Editing an antibody Fv against Gp11

The surface of Gp11 that this antibody Fv covers takes in a helix near the N-terminus, the loop and strand that follow it, and a helix from later in the chain. Every structure and binding outcome here is a computed prediction, and none is an experimental measurement.

Target sequence: MTEADLYPHLAHLAGGQVYPYVAPLLDGRPSVALPWVVFSLISSVSADVMGGQAESSVSVQIDVYAGTVTQARQIRQDAREAIMLLAPGSVSEMQDYIPENRCYRATLEFQVTV

Starting design: VH: EVQLVESGGGLVQPGGSLRLSCAASGFTFSNNNMHWVRQAPGKGLEWVASIATSDGFTYYADSVKGRFTISADTSKNTAYLQMNSLRAEDTAVYYCARLTPWYYDSPEDYWGQGTLVTVSS VL: DIQMTQSPSSLSASVGDRVTITCRASQSISSYLAWYQQKPGKAPKLLIYSGSNLASGVPSRFSGSRSGTDFTLTISSLQPEDFATYYCQQGFTLPYTFGQGTKVEIK

This is the structural model for those sequences.
């Protein structure tokens, strides 16, 4: 699974402001208005099987950045619904505040077996 | 105000090529998904291709995959559709569009006026 | 790809009639469905977004509803300017896809 495989499921979030790994930057700061979404393929773990190809598990992180925690949570819920077709496992959620960007972050982490 | 203007349509023989352009003004391409949607005479809307302009991810309908190439030049705020190996069934009005973003503000989608492509012997 | 099945393909109605058009998604699309109106020679115009929200400037006689993967566009009292073709479009995942259209003709 690649970034281009995941993107179609997320592309409608945050008015289309959806980016792999990092939002666009200008002078070291985000160049897009809140809200935006960043997604990351964090890790890939493979298990060998006798006489066949290994199963792979990919860990995915989706970070929603917004001006209020309520908006951040709503967009994260939309993200969670968007990835249901991928049969996600090990789903976890957290939220915090990012002082450098003066914004809230709502995070969704999950695993996809490929 | 937002404008999308298509150009490059015309009459072409089967097997030929055309390049469509979509010039945008009033919004920045670099943070948008852009789409080509076509409509054959008397028929419905068919999505053709999409590009995520910030990252260059491209997506194609099965009917055009391998023959059409979508691209964008963000410095010119212009999207392109290179159409090769054209067939009679590609005859349509081609629209470029920014389709509705799905969030809390009043979303707007934008469509060009369309450009006619006719593929005929 | 998510297939959108729209019905009917055409209908005839009189001014003042209630008109109902349906669209079914081949899988869950949450509420990410738009309805478009297209008049001959014109680009499509957005009527309804997110299943049930009216776009700016759209008359209140238009409404949208959802039941699972089934979506409905309703025109409560058909007007002469509503003669057009109507399309549903899912905006849940790329590639975004359209229903085949419903032509509304006024008797």
């Amino acid at each position: 699974m690649t970034e281009a495989d995941l993107y179609p499921h997320l592309a409608h979030l945050a008015g289309g402001q959806v980016y792999p790994y990092v939002a666009p930057l200008l002078d070291g700061r985000p160049s897009v208005a809140l809200p935006w979404v960043v997604f990351s393929l964090i890790s890939s773990v493979s298990a060998d099987v006798m006489g066949g190809q290994a199963e792979s598990s990919v860990s995915v992180q989706i970070d929603v950045y917004a001006g209020t925690v309520t908006q951040a949570r709503q967009i994260r819920q939309d993200a969670r619904e968007a990835i249901m077709l991928l049969a996600p496992g090990s789903v976890s959620e957290m939220q915090d505040y990012i002082p450098e960007n003066r914004c809230y972050r709502a995070t969704l982490e999950f695993q996809v077996t490929v | 105000e937002v404008q999308l203007v298509e150009s490059g349509g015309g009459l072409v023989q089967p097997g030929g090529s055309l390049r469509l352009s979509c010039a945008a003004s009033g919004f920045t391409f670099s943070n948008n998904n852009m789409h080509w949607v076509r409509q054959a005479p008397g028929k419905g809307l068919e999505w053709v291709a999409s590009i995520a302009t910030s990252d260059g991810f491209t997506y194609y309908a099965d009917s055009v995959k391998g023959r059409f190439t979508i691209s964008a030049d963000t410095s010119k705020n212009t999207a392109y559709l290179q159409m090769n190996s054209l067939r009679a069934e590609d005859t349509a009005v081609y629209y470029c569009a920014r389709l509705t973003p799905w969030y809390y503000d009043s979303p707007e989608d934008y469509w060009g006026q369309g450009t006619l492509v006719t593929v005929s012997s | 790809d998510i297939q959108m099945t729209q019905s009917p393909s055409s209908l005839s109605a009189s001014v003042g009639d209630r008109v109902t058009i349906t669209c079914r998604a081949s899988q869950s699309i949450s509420s990410y469905l738009a309805w478009y109106q297209q008049k001959p020679g014109k680009a499509p115009k957005l009527l309804i977004y997110s299943g049930s929200n009216l776009a700016s400037g759209v008359p209140s006689r238009f409404s949208g509803s959802r039941s699972g993967t089934d979506f409905t566009l309703t025109i409560s009292s058909l007007q002469p300017e509503d003669f057009a073709t109507y399309y549903c479009q899912q905006g849940f995942t790329l590639p975004y896809t359209f229903g085949q259209g419903t032509k509304v003709e006024i008797k």

Binder residues are marked VH or VL and numbered sequentially along each chain. At the start, VH N33, F57 and Y59 and VL L94 gather around target Y7, while VH W102 and VL Y32 and F92 lie against target H12. Each step edits the incumbent, the best design so far.

1. Q: What does VH N31T do in CDR-H1? A: Predicted binding is far weaker. The asparagine only grazes target G16, Y19, P24 and V32, yet with threonine the complex cannot be placed reliably. Such faint contacts do not explain so large a loss.

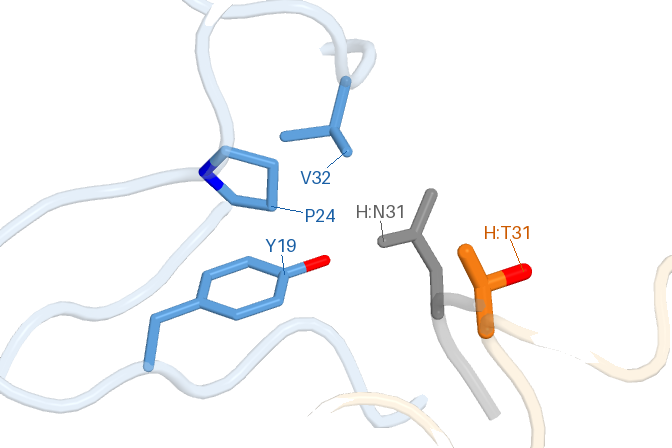
VH N31T near target Y19, P24 and V32, with the old side chain in gray, the new one in orange and target residues in blue. Here and below, any dashes link polar atoms that lie close in one sampled model; the discussion ignores those that don't recur across predictions.

2. Q: How does VH W102N fare in CDR-H3? A: The predicted effect is strongly negative. Tryptophan rests against target H12, whereas the asparagine variant has no dependable binding mode. A small amide probably cannot replace the broad face of the indole.

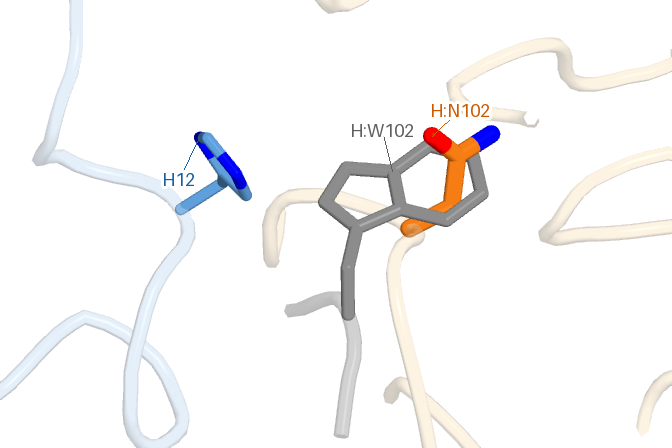
VH W102N beside target H12, with the variant laid onto the earlier design's pose.

3. Q: What if VH Y59K in CDR-H2 comes with VL L94K in CDR-L3? A: The pair is predicted to be highly deleterious. Both original residues pack against target Y7 and P8, and the leucine also reaches A11. The tyrosine hydrogen-bonds to the backbone of target A4, and the leucine's backbone to that of P8. With two lysines, no convincing complex emerges. Charge may suit this largely nonpolar patch poorly, though neither edit can be blamed alone.

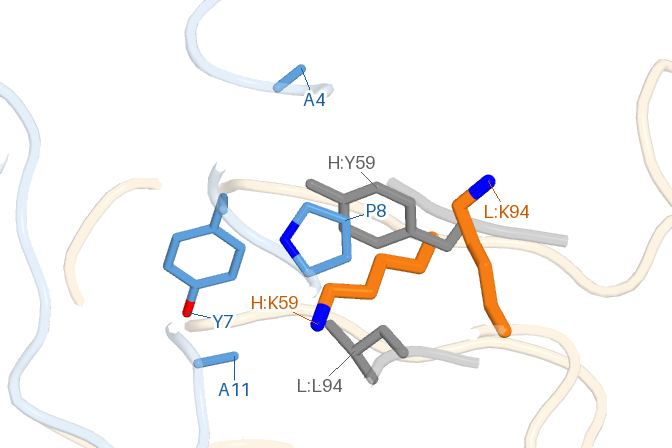
VH Y59K and VL L94K, superposed on the earlier design's pose, with target A4, Y7, P8 and A11.

4. Q: And VH N33R, in CDR-H1? A: It is far inferior by the score. Asparagine hydrogen-bonds to target Y7, and with arginine the Fv's placement becomes uncertain. The long, charged side chain plausibly does not fit where a short amide does.

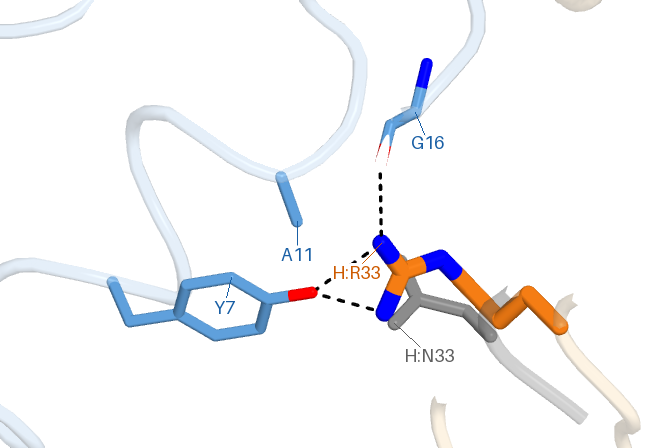
VH N33R with target Y7, A11 and G16.

5. Q: What follows from VH N31F? A: Predicted binding is stronger, and this design becomes the incumbent. Where asparagine merely brushes the surface, phenylalanine packs against target P24 and V32. Its ring seems to reach a nonpolar patch that asparagine and threonine are too short to cover.

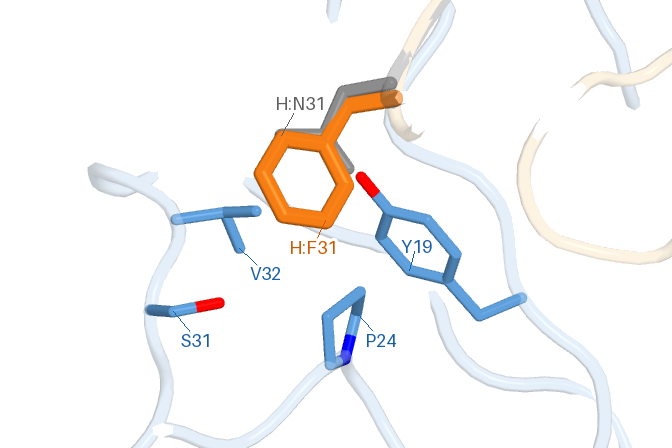
VH N31F with target Y19, P24, S31 and V32.

6. Q: How do VH D55V in CDR-H2 and VH Y103R in CDR-H3 do together? A: The predicted effect is positive, and both edits are carried forward. Valine keeps the aspartate's contact with target P20, offering that ring a nonpolar partner. The tyrosine has no consistent contact in the incumbent, while arginine forms salt bridges with target D78 and E81. Meanwhile VH F57 leaves target P20, and VL Y32 loses its hydrogen bond to target D78. Either edit, or both, could account for the gain.

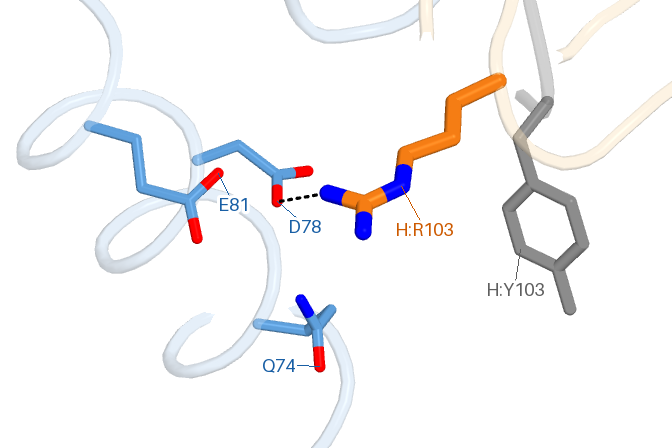
VH Y103R with target Q74, D78 and E81.

7. Q: What about VH P101Y in CDR-H3 with VL F92H in CDR-L3? A: Predicted binding is weaker. Tyrosine, like the proline, only skims target H12. Histidine retains the phenylalanine's backbone hydrogen bond to target H12 and its packing against H12 and A82, and VH W102 gains contact with target P35. These contacts neither explain the decline nor single out an edit.

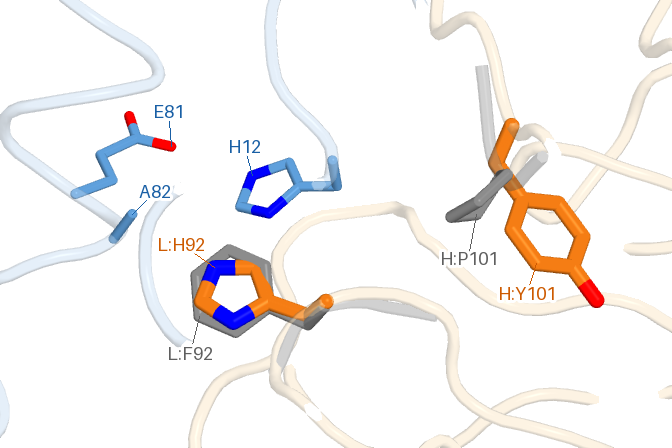
VL F92H and VH P101Y with target H12, E81 and A82.

8. Q: Where does VH N33W lead when paired with VH Y104N in CDR-H3? A: The design is much inferior by the score. VH N33 hydrogen-bonds to target Y7, and VH Y104 both packs against and hydrogen-bonds to target Q74 and D78. Neither replacement holds a lasting contact. VH F31 also slips off target P24 and V32, and VH W102 off target A14. Losing anchors on both helices probably unsettles the interface, though each edit's share is unknown.

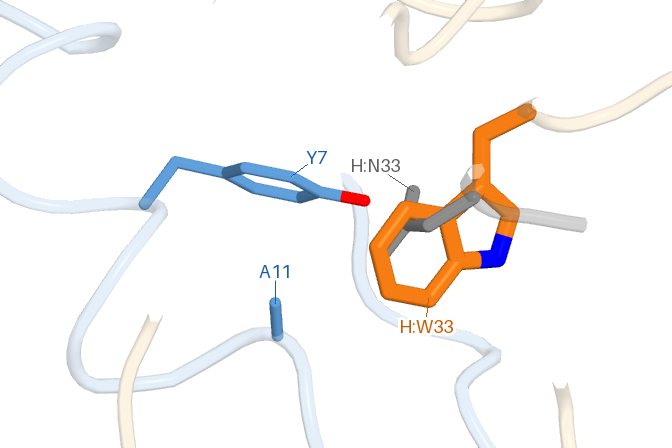
VH N33W with target Y7 and A11.

9. Q: What do VL S30Q in CDR-L1 and VL L94I bring? A: Together they are predicted to be deleterious. Glutamine keeps the serine's hydrogen bond to target E81, and isoleucine keeps the leucine's contacts with target Y7, P8 and A11. The losses lie elsewhere: VH F31 against target V32, the VH R103 salt bridge to E81, and the VH Y104 hydrogen bond to D78. A change of shape in VL may shift how VH sits.

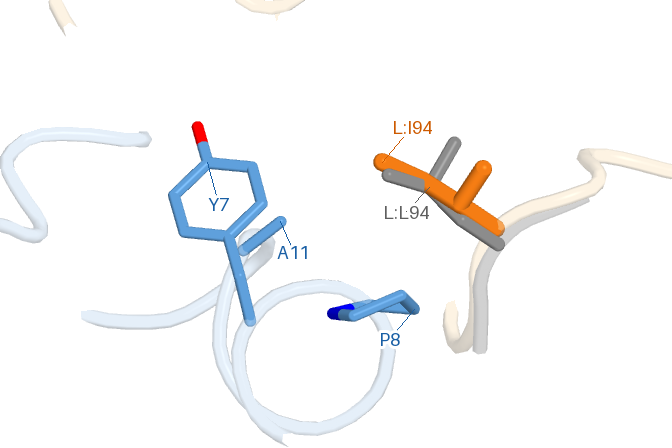
VL L94I with target Y7, P8 and A11.

10. Q: How does the design respond to VL Y32R in CDR-L1? A: The predicted effect is sharply negative. Tyrosine lies against target H12, and the arginine variant yields no trustworthy pose. Despite the acidic target residues nearby, an aromatic ring appears to matter more here than a positive charge.

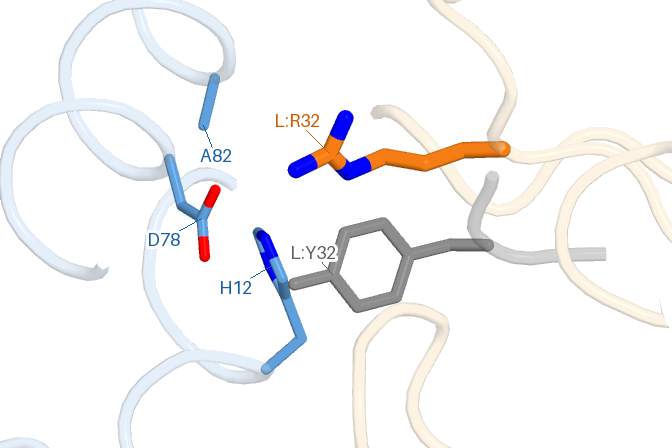
VL Y32R with target H12, D78 and A82.

11. Q: What happens with VH P101V? A: It is predicted to be neutral, so the incumbent stays. Proline just grazes target H12, and valine finds no regular partner, suggesting that this side chain contributes little.

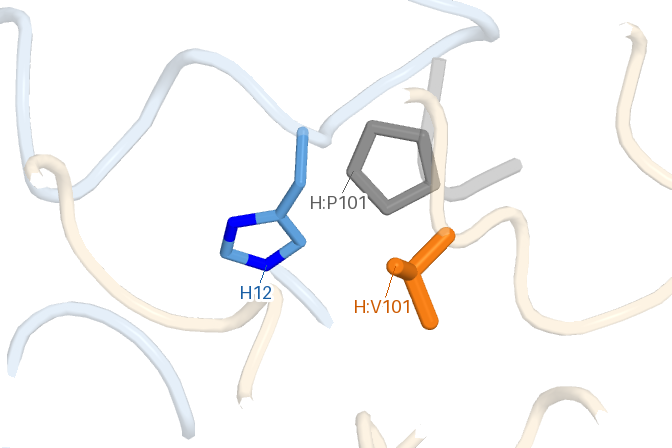
VH P101V with target H12.

12. Q: And VL Y32W? A: It is superior by the score and becomes the incumbent. Tryptophan packs against target H12, as tyrosine does. No new partner explains the gain, but the larger ring may cover the histidine more fully, which also fits the result with arginine.

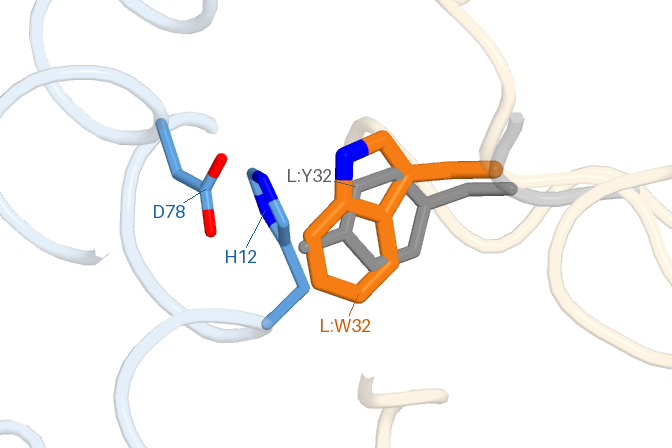
VL Y32W with target H12 and D78.

13. Q: What comes of VH P101I? A: Predicted binding is about the same, and the edit is not kept. Isoleucine gives up the proline's glancing touch on target H12 and settles against nothing, so its extra bulk apparently goes unused.

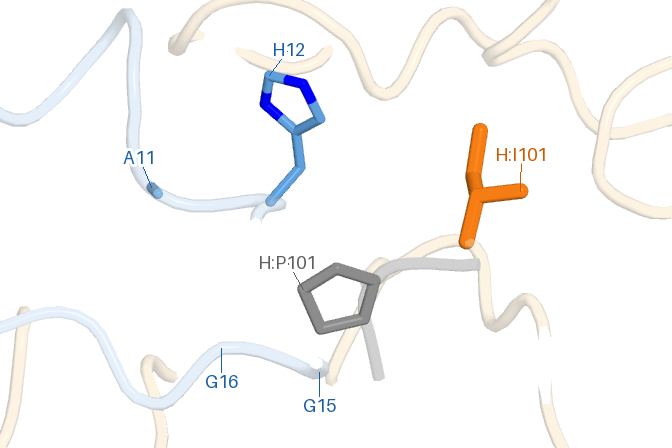
VH P101I with target A11, H12, G15 and G16.

14. Q: How does VH P101L fare alongside VH R103Q? A: The predicted effect is roughly neutral, and the incumbent stands. Leucine makes no stable contact where proline brushes target H12. In this incumbent the arginine no longer holds its salt bridges, and glutamine only skims target G15. That casts doubt on how much those bridges contribute in step 6.

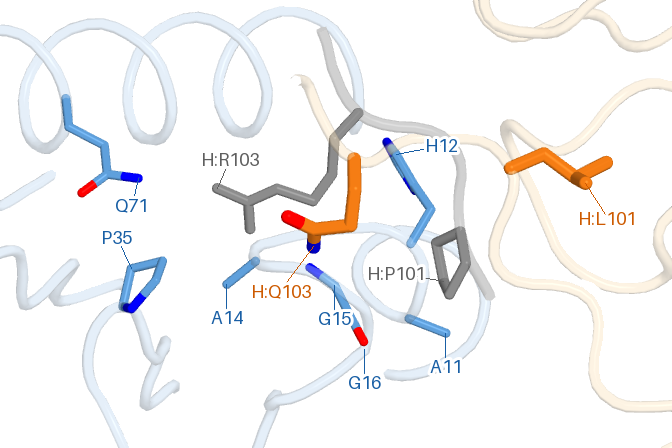
VH R103Q and P101L with target residues including H12, A14, G15 and P35.

The best design overall is that of step 12, carrying VH N31F, D55V and Y103R and VL Y32W. Its predicted binding is far stronger than the starting design's, and its interface is modelled with confidence.

Final design: VH: EVQLVESGGGLVQPGGSLRLSCAASGFTFSFNNMHWVRQAPGKGLEWVASIATSVGFTYYADSVKGRFTISADTSKNTAYLQMNSLRAEDTAVYYCARLTPWRYDSPEDYWGQGTLVTVSS VL: DIQMTQSPSSLSASVGDRVTITCRASQSISSWLAWYQQKPGKAPKLLIYSGSNLASGVPSRFSGSRSGTDFTLTISSLQPEDFATYYCQQGFTLPYTFGQGTKVEIK

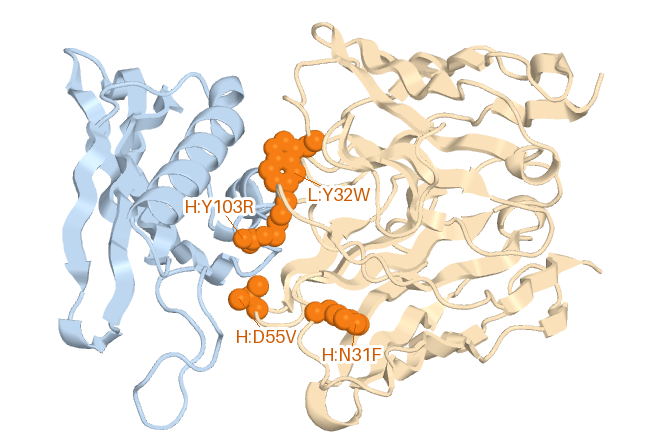
The whole final complex, with the target in pale blue, the binder in pale orange and side chains that differ from the start as orange spheres.

What, then, does Gp11 want from a binder? Around target Y7 and P8, the predictions favor a short hydrogen-bonding amide at VH 33, with tyrosine at VH 59 and leucine at VL 94. Near target H12 they favor aromatic rings: tryptophan at VL 32 and, less certainly, phenylalanine at VL 92. Tryptophan is also worth keeping at VH 102, although it is not among the final design's steady contacts.

Toward target P20, P24 and V32, nonpolar residues do well at VH 55 and VH 31, though the valine is never tested alone and the phenylalanine's packing does not persist in the final model. On the later helix, VH Y104 and VL S30 supply hydrogen bonds to target Q74, D78 and E81. VH 101 tolerates aliphatic replacements without gain, and VH 103 does not seem to need a charge.

The predictions argue against threonine at VH 31, arginine at VH 33 or VL 32, paired lysines at VH 59 and VL 94, and trading the rings at VH 102 or, probably, VH 104 for a small amide.